The target is a metallopeptidase family protein from Actinomycetota.

Target sequence: MEIVPKYRFDRLVADALDDLPDELQHVLDNVVVQIHDRHPVEHDLLGLYEGVPHTERTGQEGPDVVSIYRHALCEMCETMDELVDEVYVTVIHEVAHAAGIDDERLHQLGWG

Starting nanobody, numbered sequentially: QVQLVESGGGLVQAGGSLRLSCAASGFTPSIIDVAWFRRAPGKEREFVAAITLSGGRTFYTDSVKGRFTISRDHAKNTVSLQMNSLRPEDTAVYYCATEDRSIWEFYWGQGTRVTVSA

In silico complex, binder last:
Amino acid sequence: MEIVPKYRFDRLVADALDDLPDELQHVLDNVVVQIHDRHPVEHDLLGLYEGVPHTERTGQEGPDVVSIYRHALCEMCETMDELVDEVYVTVIHEVAHAAGIDDERLHQLGWG
Amino acid sequence: QVQLVESGGGLVQAGGSLRLSCAASGFTPSIIDVAWFRRAPGKEREFVAAITLSGGRTFYTDSVKGRFTISRDHAKNTVSLQMNSLRPEDTAVYYCATEDRSIWEFYWGQGTRVTVSA
């Protein structure tokens, strides 16, 4: 679909964050969510979780980062309703990884 | 029916302040935020700020961050834009707007004019 303007897209992400299951809401306390146009290397990437492995944490690390890629998400969708759904799926997927939940567990919970 | 009525526009000197208000009524559950846009002479309408109705999350275009504050008065069912440190480039007609997410259509107020003189 046509690329959705940043102000409109940012609100879809915020809405998705507000709609996360209660079990995941506390994860946001230690995660910075960033919205970018596109990943600089993998241009089709929809979202990315970047964090320090829990076994390597020293307490000196900054917060984990979840990135959401606006252009890639718009380009894979044909309607605003599809975009809302794909934004939610992408957001819950990356936030769940920050909580240590893998892809198989996400599927079993009906989150992804 | 969704209705948005702006007020508070006027003439102000650079460095001054102005507070815009948007009285909102007729909202459906598919309307989840209120935004301010502006149109400067000879330019297209541009986003200024927004606030979500549930969580109170706020968004600002870069050129107004730190100078403008959007807020909601739940008791009066109004959304306000406090504009501080005004500059001549802030001169525009300011519109209150919302988007109905069930049909993906914007509703617009009629606008209120803000003029910032040097």

All structures and effects described here come from computational prediction, not from measurement.

The first mutant is F59H, in CDR2. In the starting nanobody, which serves as the template, F59 rests against the target's D10, R11 and A14. Predicted affinity is far lower. The mutant has no reliable pose, so its contacts cannot be read, but histidine may be too polar to cover this stretch of helix as phenylalanine does.

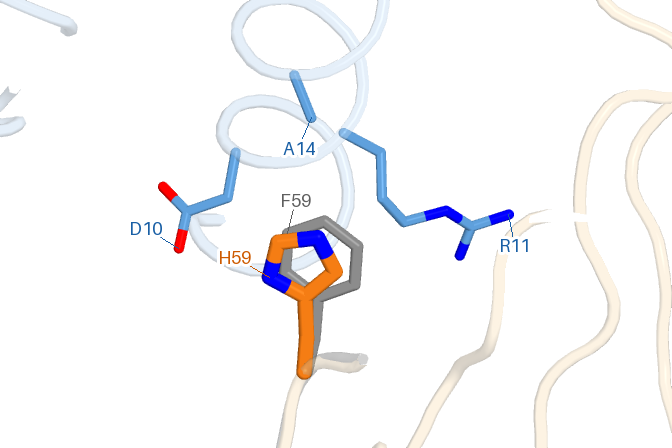
F59H overlaid on the template's pose, with the old side chain in gray, the new one in orange and target residues D10, R11 and A14 in blue. In every panel, a dashed line is a polar contact in that particular model; some don't hold up in repeat predictions, and the text doesn't count them.

E99D/R101W changes two charged CDR3 residues: E99 forms a salt bridge with the target's R8, and R101 with its D15. The mutant ranks lower and cannot be placed with confidence. The shorter aspartate might fall short of R8, or the bulky tryptophan might fit poorly.

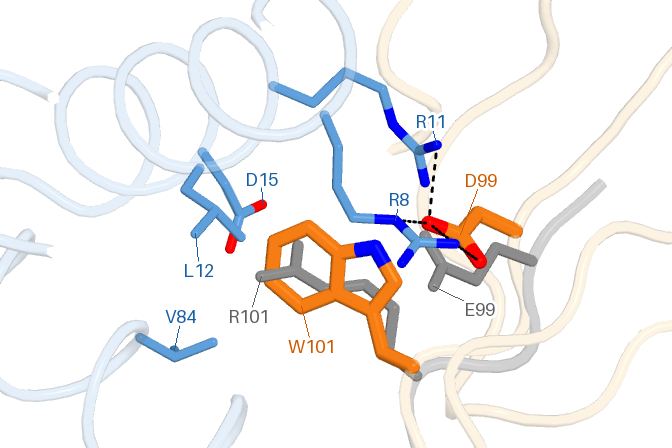
E99D/R101W with target residues R8, R11, L12, D15 and V84.

R57K/F59Y alters CDR2, where R57 touches the target's A14 and pairs with its D18, and F59 covers target residues D10, R11 and A14. The pair is predicted to weaken binding greatly, and no dependable pose emerges. Both mutations look conservative, yet lysine lacks arginine's broad hydrogen-bonding group and tyrosine adds a hydroxyl to a packing surface. Either could be responsible.

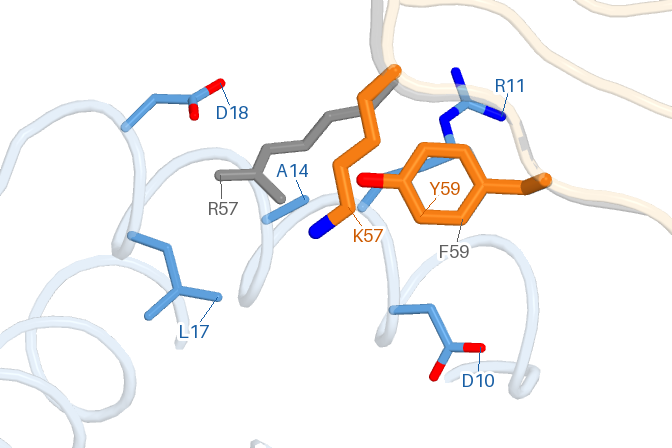
R57K/F59Y overlaid on the template's pose, with target residues D10, R11, A14, L17 and D18.

R101S puts a small polar residue in place of the arginine that pairs with the target's D15. Predicted affinity is higher, and this mutant becomes the template. S101 makes no lasting contact, but the nanobody shifts: its I32 and T52 now lie against the target's R11, while its F59 leaves the target's A14. The salt bridge appears dispensable, and removing a long side chain may let the other loops settle better.

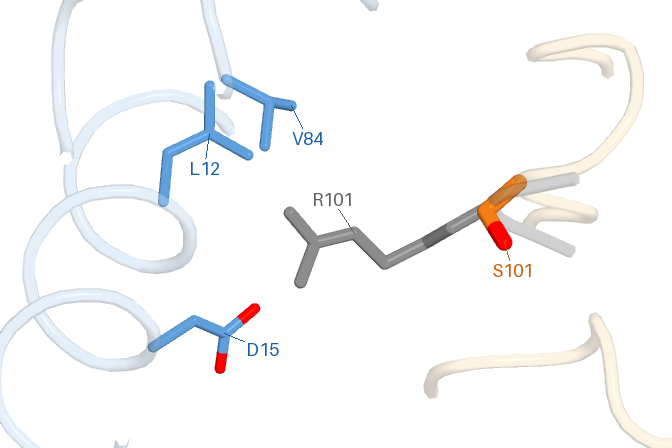
R101S with target residues L12, D15 and V84.

S102A removes the hydroxyl from the neighboring CDR3 serine, which has no consistent contact with the target. The ranking is essentially unchanged, and the template keeps S102. Alanine finds no partner either, which probably explains the indifference.

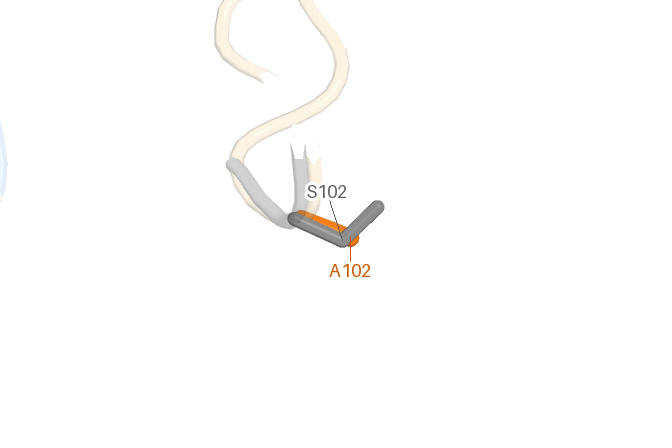
S102A, with no target residue near enough to draw.

G55K/F59L replaces a CDR2 glycine that has no stable contact, along with the phenylalanine now resting on the target's D10 and R11. This mutant ranks far higher, and both mutations enter the template. K55 lies against the target's D18 and Q25 and hydrogen bonds to D18 through its backbone, while L59 covers target residues D10, R11 and A14.

The pose shifts again. The nanobody's I32 moves from the target's R11 to D15, and its A50 replaces T52 against R11. Its R57 leaves the target's A14, and its D33 approaches the target's similarly charged D15. Lysine plausibly extends the interface while leucine fits the helix more snugly, but their contributions cannot be separated.

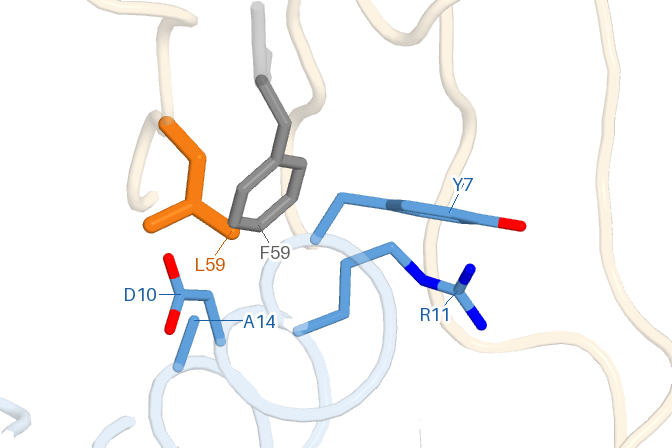
F59L with target residues Y7, D10, R11 and A14.

D33N/T52L involves both CDR1 and CDR2. D33 packs and forms a salt bridge with the target's R11, close to its D15, and T52 touches target residues A14, D15 and D18, hydrogen bonding to the last. Predicted affinity is much lower, with no trustworthy pose. Asparagine would ease any repulsion from D15 but gives up the salt bridge, and leucine has no hydroxyl to offer D18. Either loss could outweigh that relief.

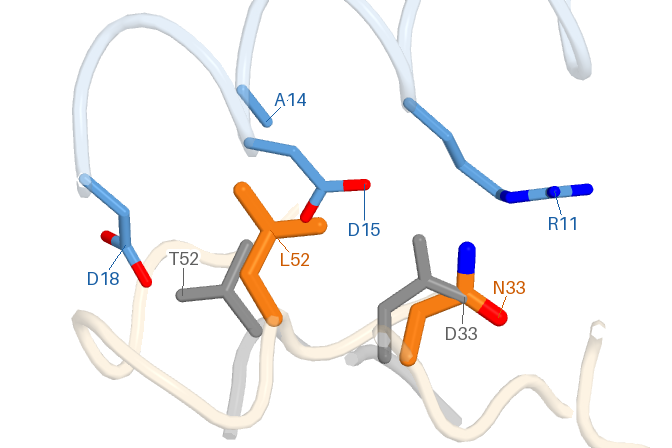
D33N/T52L overlaid on the template's pose, with target residues R11, A14, D15 and D18.

P29S/A35G changes two CDR1 residues, neither in steady contact with the target. Together they are predicted to strengthen binding, and both are carried into the template. The new residues make no lasting contact either, so contacts do not explain the gain. An effect on the loop's shape or flexibility is possible.

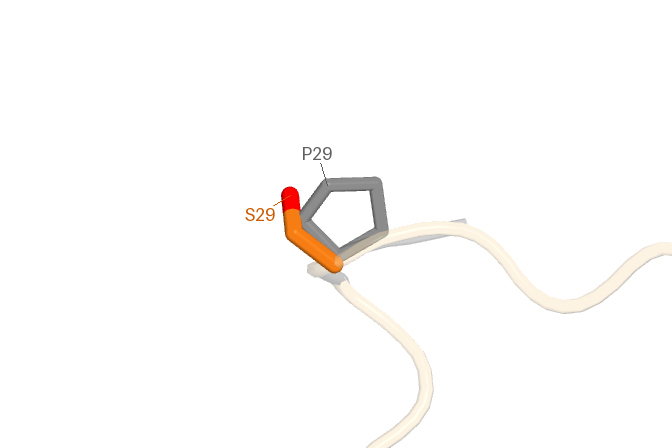
P29S, with no target residue near enough to draw.

In K55R/L59S, the outgoing lysine lies against the target's D18 and Q25, and the outgoing leucine against its D10, R11 and A14. The mutant ranks far below the template. R55 keeps the lysine's contacts and adds a salt bridge to the target's D22 and a hydrogen bond to the backbone of its D18. S59, however, loses touch with the helix, and the nanobody's S54 and W104 come away from the target's D18 and L12, respectively. The likely lesson is that extra polar contacts do not make up for lost nonpolar packing at position 59.

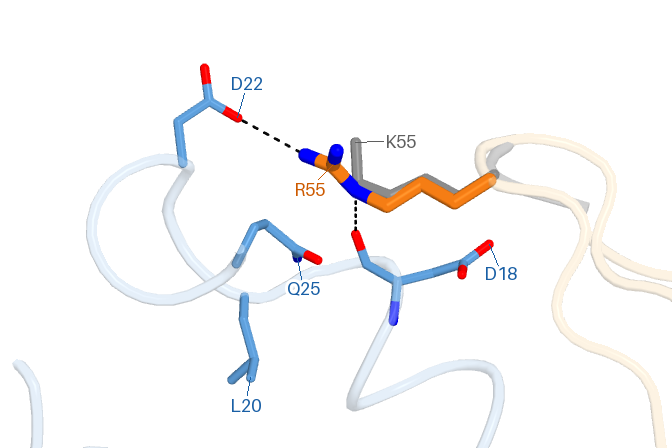
K55R with target residues D18, L20, D22 and Q25.

S54I/L59H replaces a serine that touches the target's D18, and the same leucine over its D10, R11 and A14. Binding is predicted to weaken sharply, and the pose becomes uncertain. Histidine at 59 was already costly alone in the starting nanobody, making it the likelier cause, though a contribution from I54 cannot be excluded.

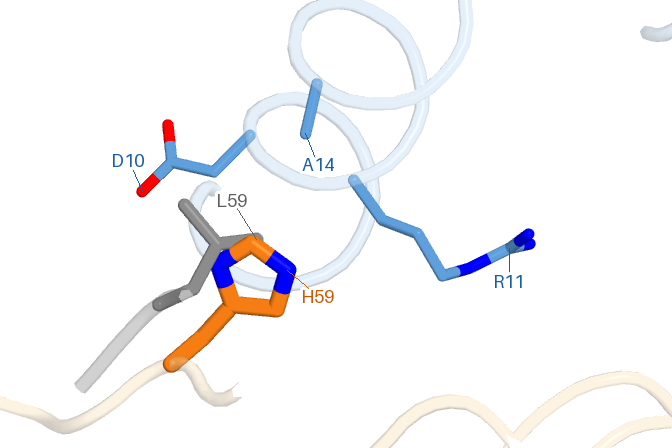
L59H with target residues D10, R11 and A14.

E99D/W104H returns to CDR3. E99 now forms salt bridges with both R8 and R11 of the target, while W104 sits on target residues L12, M80 and V84 and hydrogen bonds to D81. Predicted affinity is far lower, and no reliable pose is found. Histidine would cover less of that hydrophobic patch, and aspartate would have less reach toward the arginines, so both mutations may do harm.

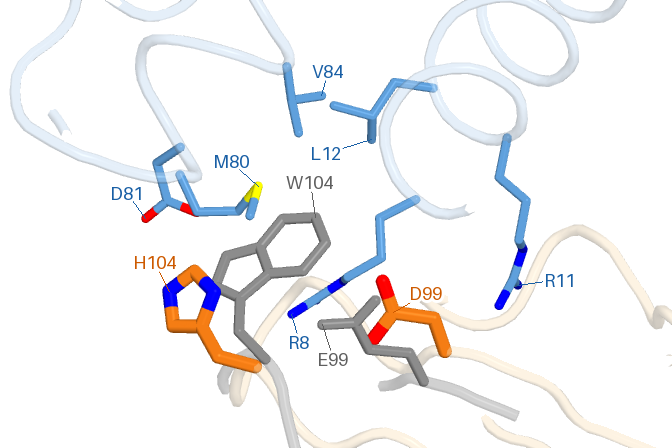
E99D/W104H with target residues R8, R11, L12, M80, D81 and V84.

D33E adds one methylene to the acid that pairs with the target's R11 near its D15. The mutant ranks much lower and has no well-defined pose. Because the charge is preserved, geometry probably matters here: a longer side chain may overshoot R11 or push its carboxylate toward D15.

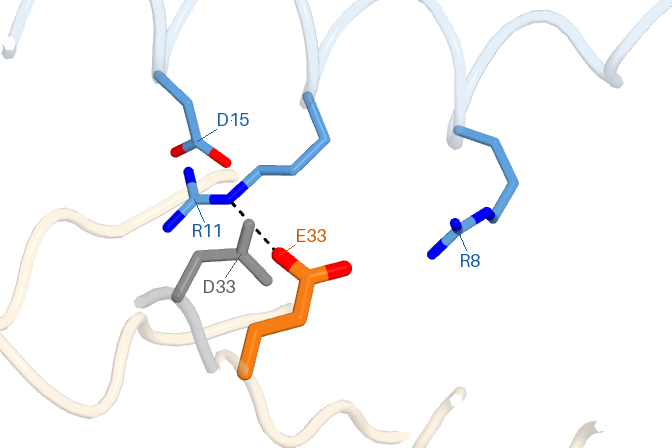
D33E with target residues R8, R11 and D15.

I32E/E99D changes the isoleucine that leans on the target's D15 and the glutamate that bridges its R8 and R11. The combination is predicted to weaken binding severely, leaving the new contacts uncertain. An acid at 32 could be repelled by D15. Every mutant containing E99D has ranked lower, but always alongside another mutation, so its own cost is unresolved.

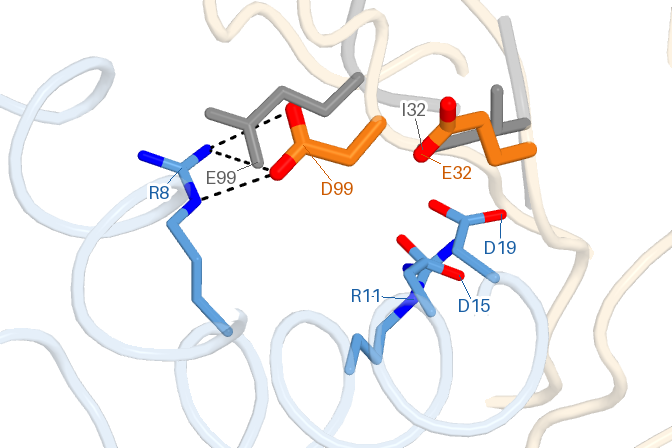
I32E/E99D with target residues R8, R11, D15 and D19.

G56H/W104S enlarges a CDR2 glycine that only grazes the target's D18, and shrinks the tryptophan that covers target residues L12, M80 and V84 and hydrogen bonds to D81. This mutant ranks far lower, and its position on the target is unclear. Serine probably leaves the hydrophobic patch exposed, although histidine could also strain the loop at 56.

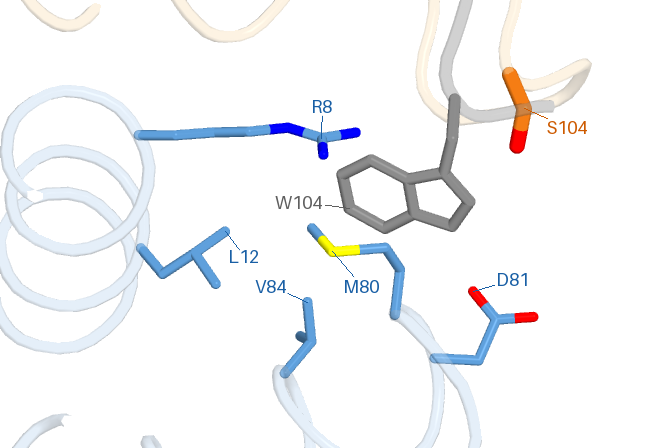
W104S overlaid on the template's pose, with target residues R8, L12, M80, D81 and V84.

I32E/L59F again replaces the isoleucine beside the target's D15, and restores phenylalanine where leucine covers its D10, R11 and A14. Predicted affinity is far below the template's. E32 still touches D15, but its charge now sits close to both D15 and D19 of the target. F59 keeps the leucine's partners, while the nanobody's F106 meets the target's Y7 and its A50 leaves the target's R11. Repulsion at 32 is a plausible cause, though the return to phenylalanine may cost something too.

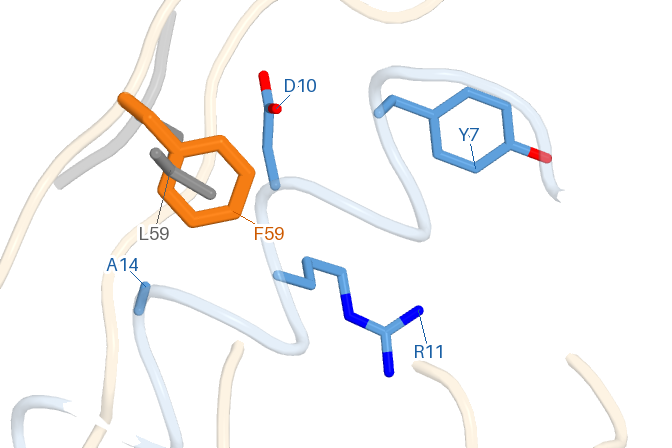
L59F with target residues Y7, D10, R11 and A14.

D33G removes the side chain that forms a salt bridge with the target's R11 and lies near its D15. The mutation is predicted to weaken binding greatly, and the pose is no longer reliable. Pairing with R11 seems to be worth more than any relief from the nearby negative charge, though glycine may also loosen the loop.

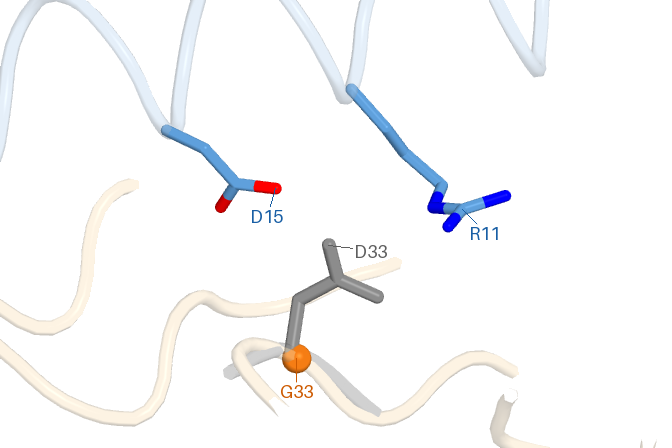
D33G overlaid on the template's pose, with target residues R11 and D15.

The best design is the last template, P29S/A35G/G55K/F59L/R101S. It ranks far higher than the starting nanobody, and its interface is predicted with confidence.

Final nanobody: QVQLVESGGGLVQAGGSLRLSCAASGFTSSIIDVGWFRRAPGKEREFVAAITLSKGRTLYTDSVKGRFTISRDHAKNTVSLQMNSLRPEDTAVYYCATEDSSIWEFYWGQGTRVTVSA

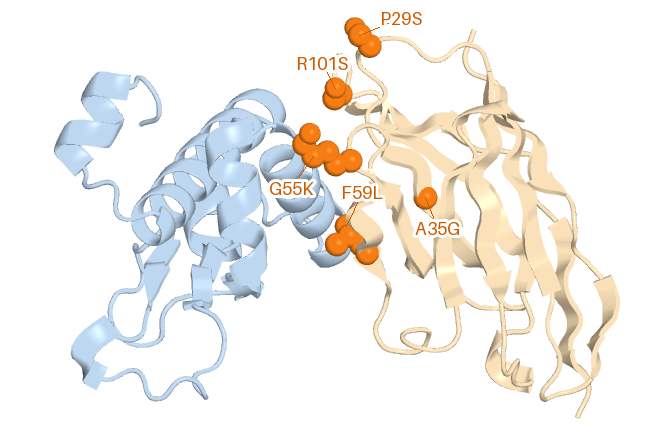
The final complex, with the target in pale blue, the nanobody in pale orange and the side chains that differ from the start as orange spheres.

The predictions favor a nanobody that matches the charges along the target's helix from Y7 to D18. Acids face the target's arginines, with D33 meeting R11 and E99 meeting both R8 and R11. Length appears to matter as well as charge, most clearly at 33, where glutamate is a poor substitute. Around the target's D18 and Q25, the favored design offers hydrogen bond donors and positive charge through T52, K55 and R57.

Nonpolar side chains supply the rest. L59 covers the target's D10, R11 and A14, and I32 leans on its D15. Framework residues F37 and F47 meet the target's Y7, though neither is tested by mutation. The large ring of W104 spans target residues L12, M80 and V84 while bonding to D81, and it looks important, even if it is only ever replaced alongside another residue. Serine is preferred to arginine at 101, and the S29 and G35 pair is favored without any steady contact.

The predictions argue against polar residues at 59, replacing the aspartate at 33 and, less certainly, an acid at 32 or smaller side chains at 99 and 104. They also caution against judging a mutant by its salt bridges alone, since one that gives up a bridge ranks higher and one that gains a bridge ranks far lower.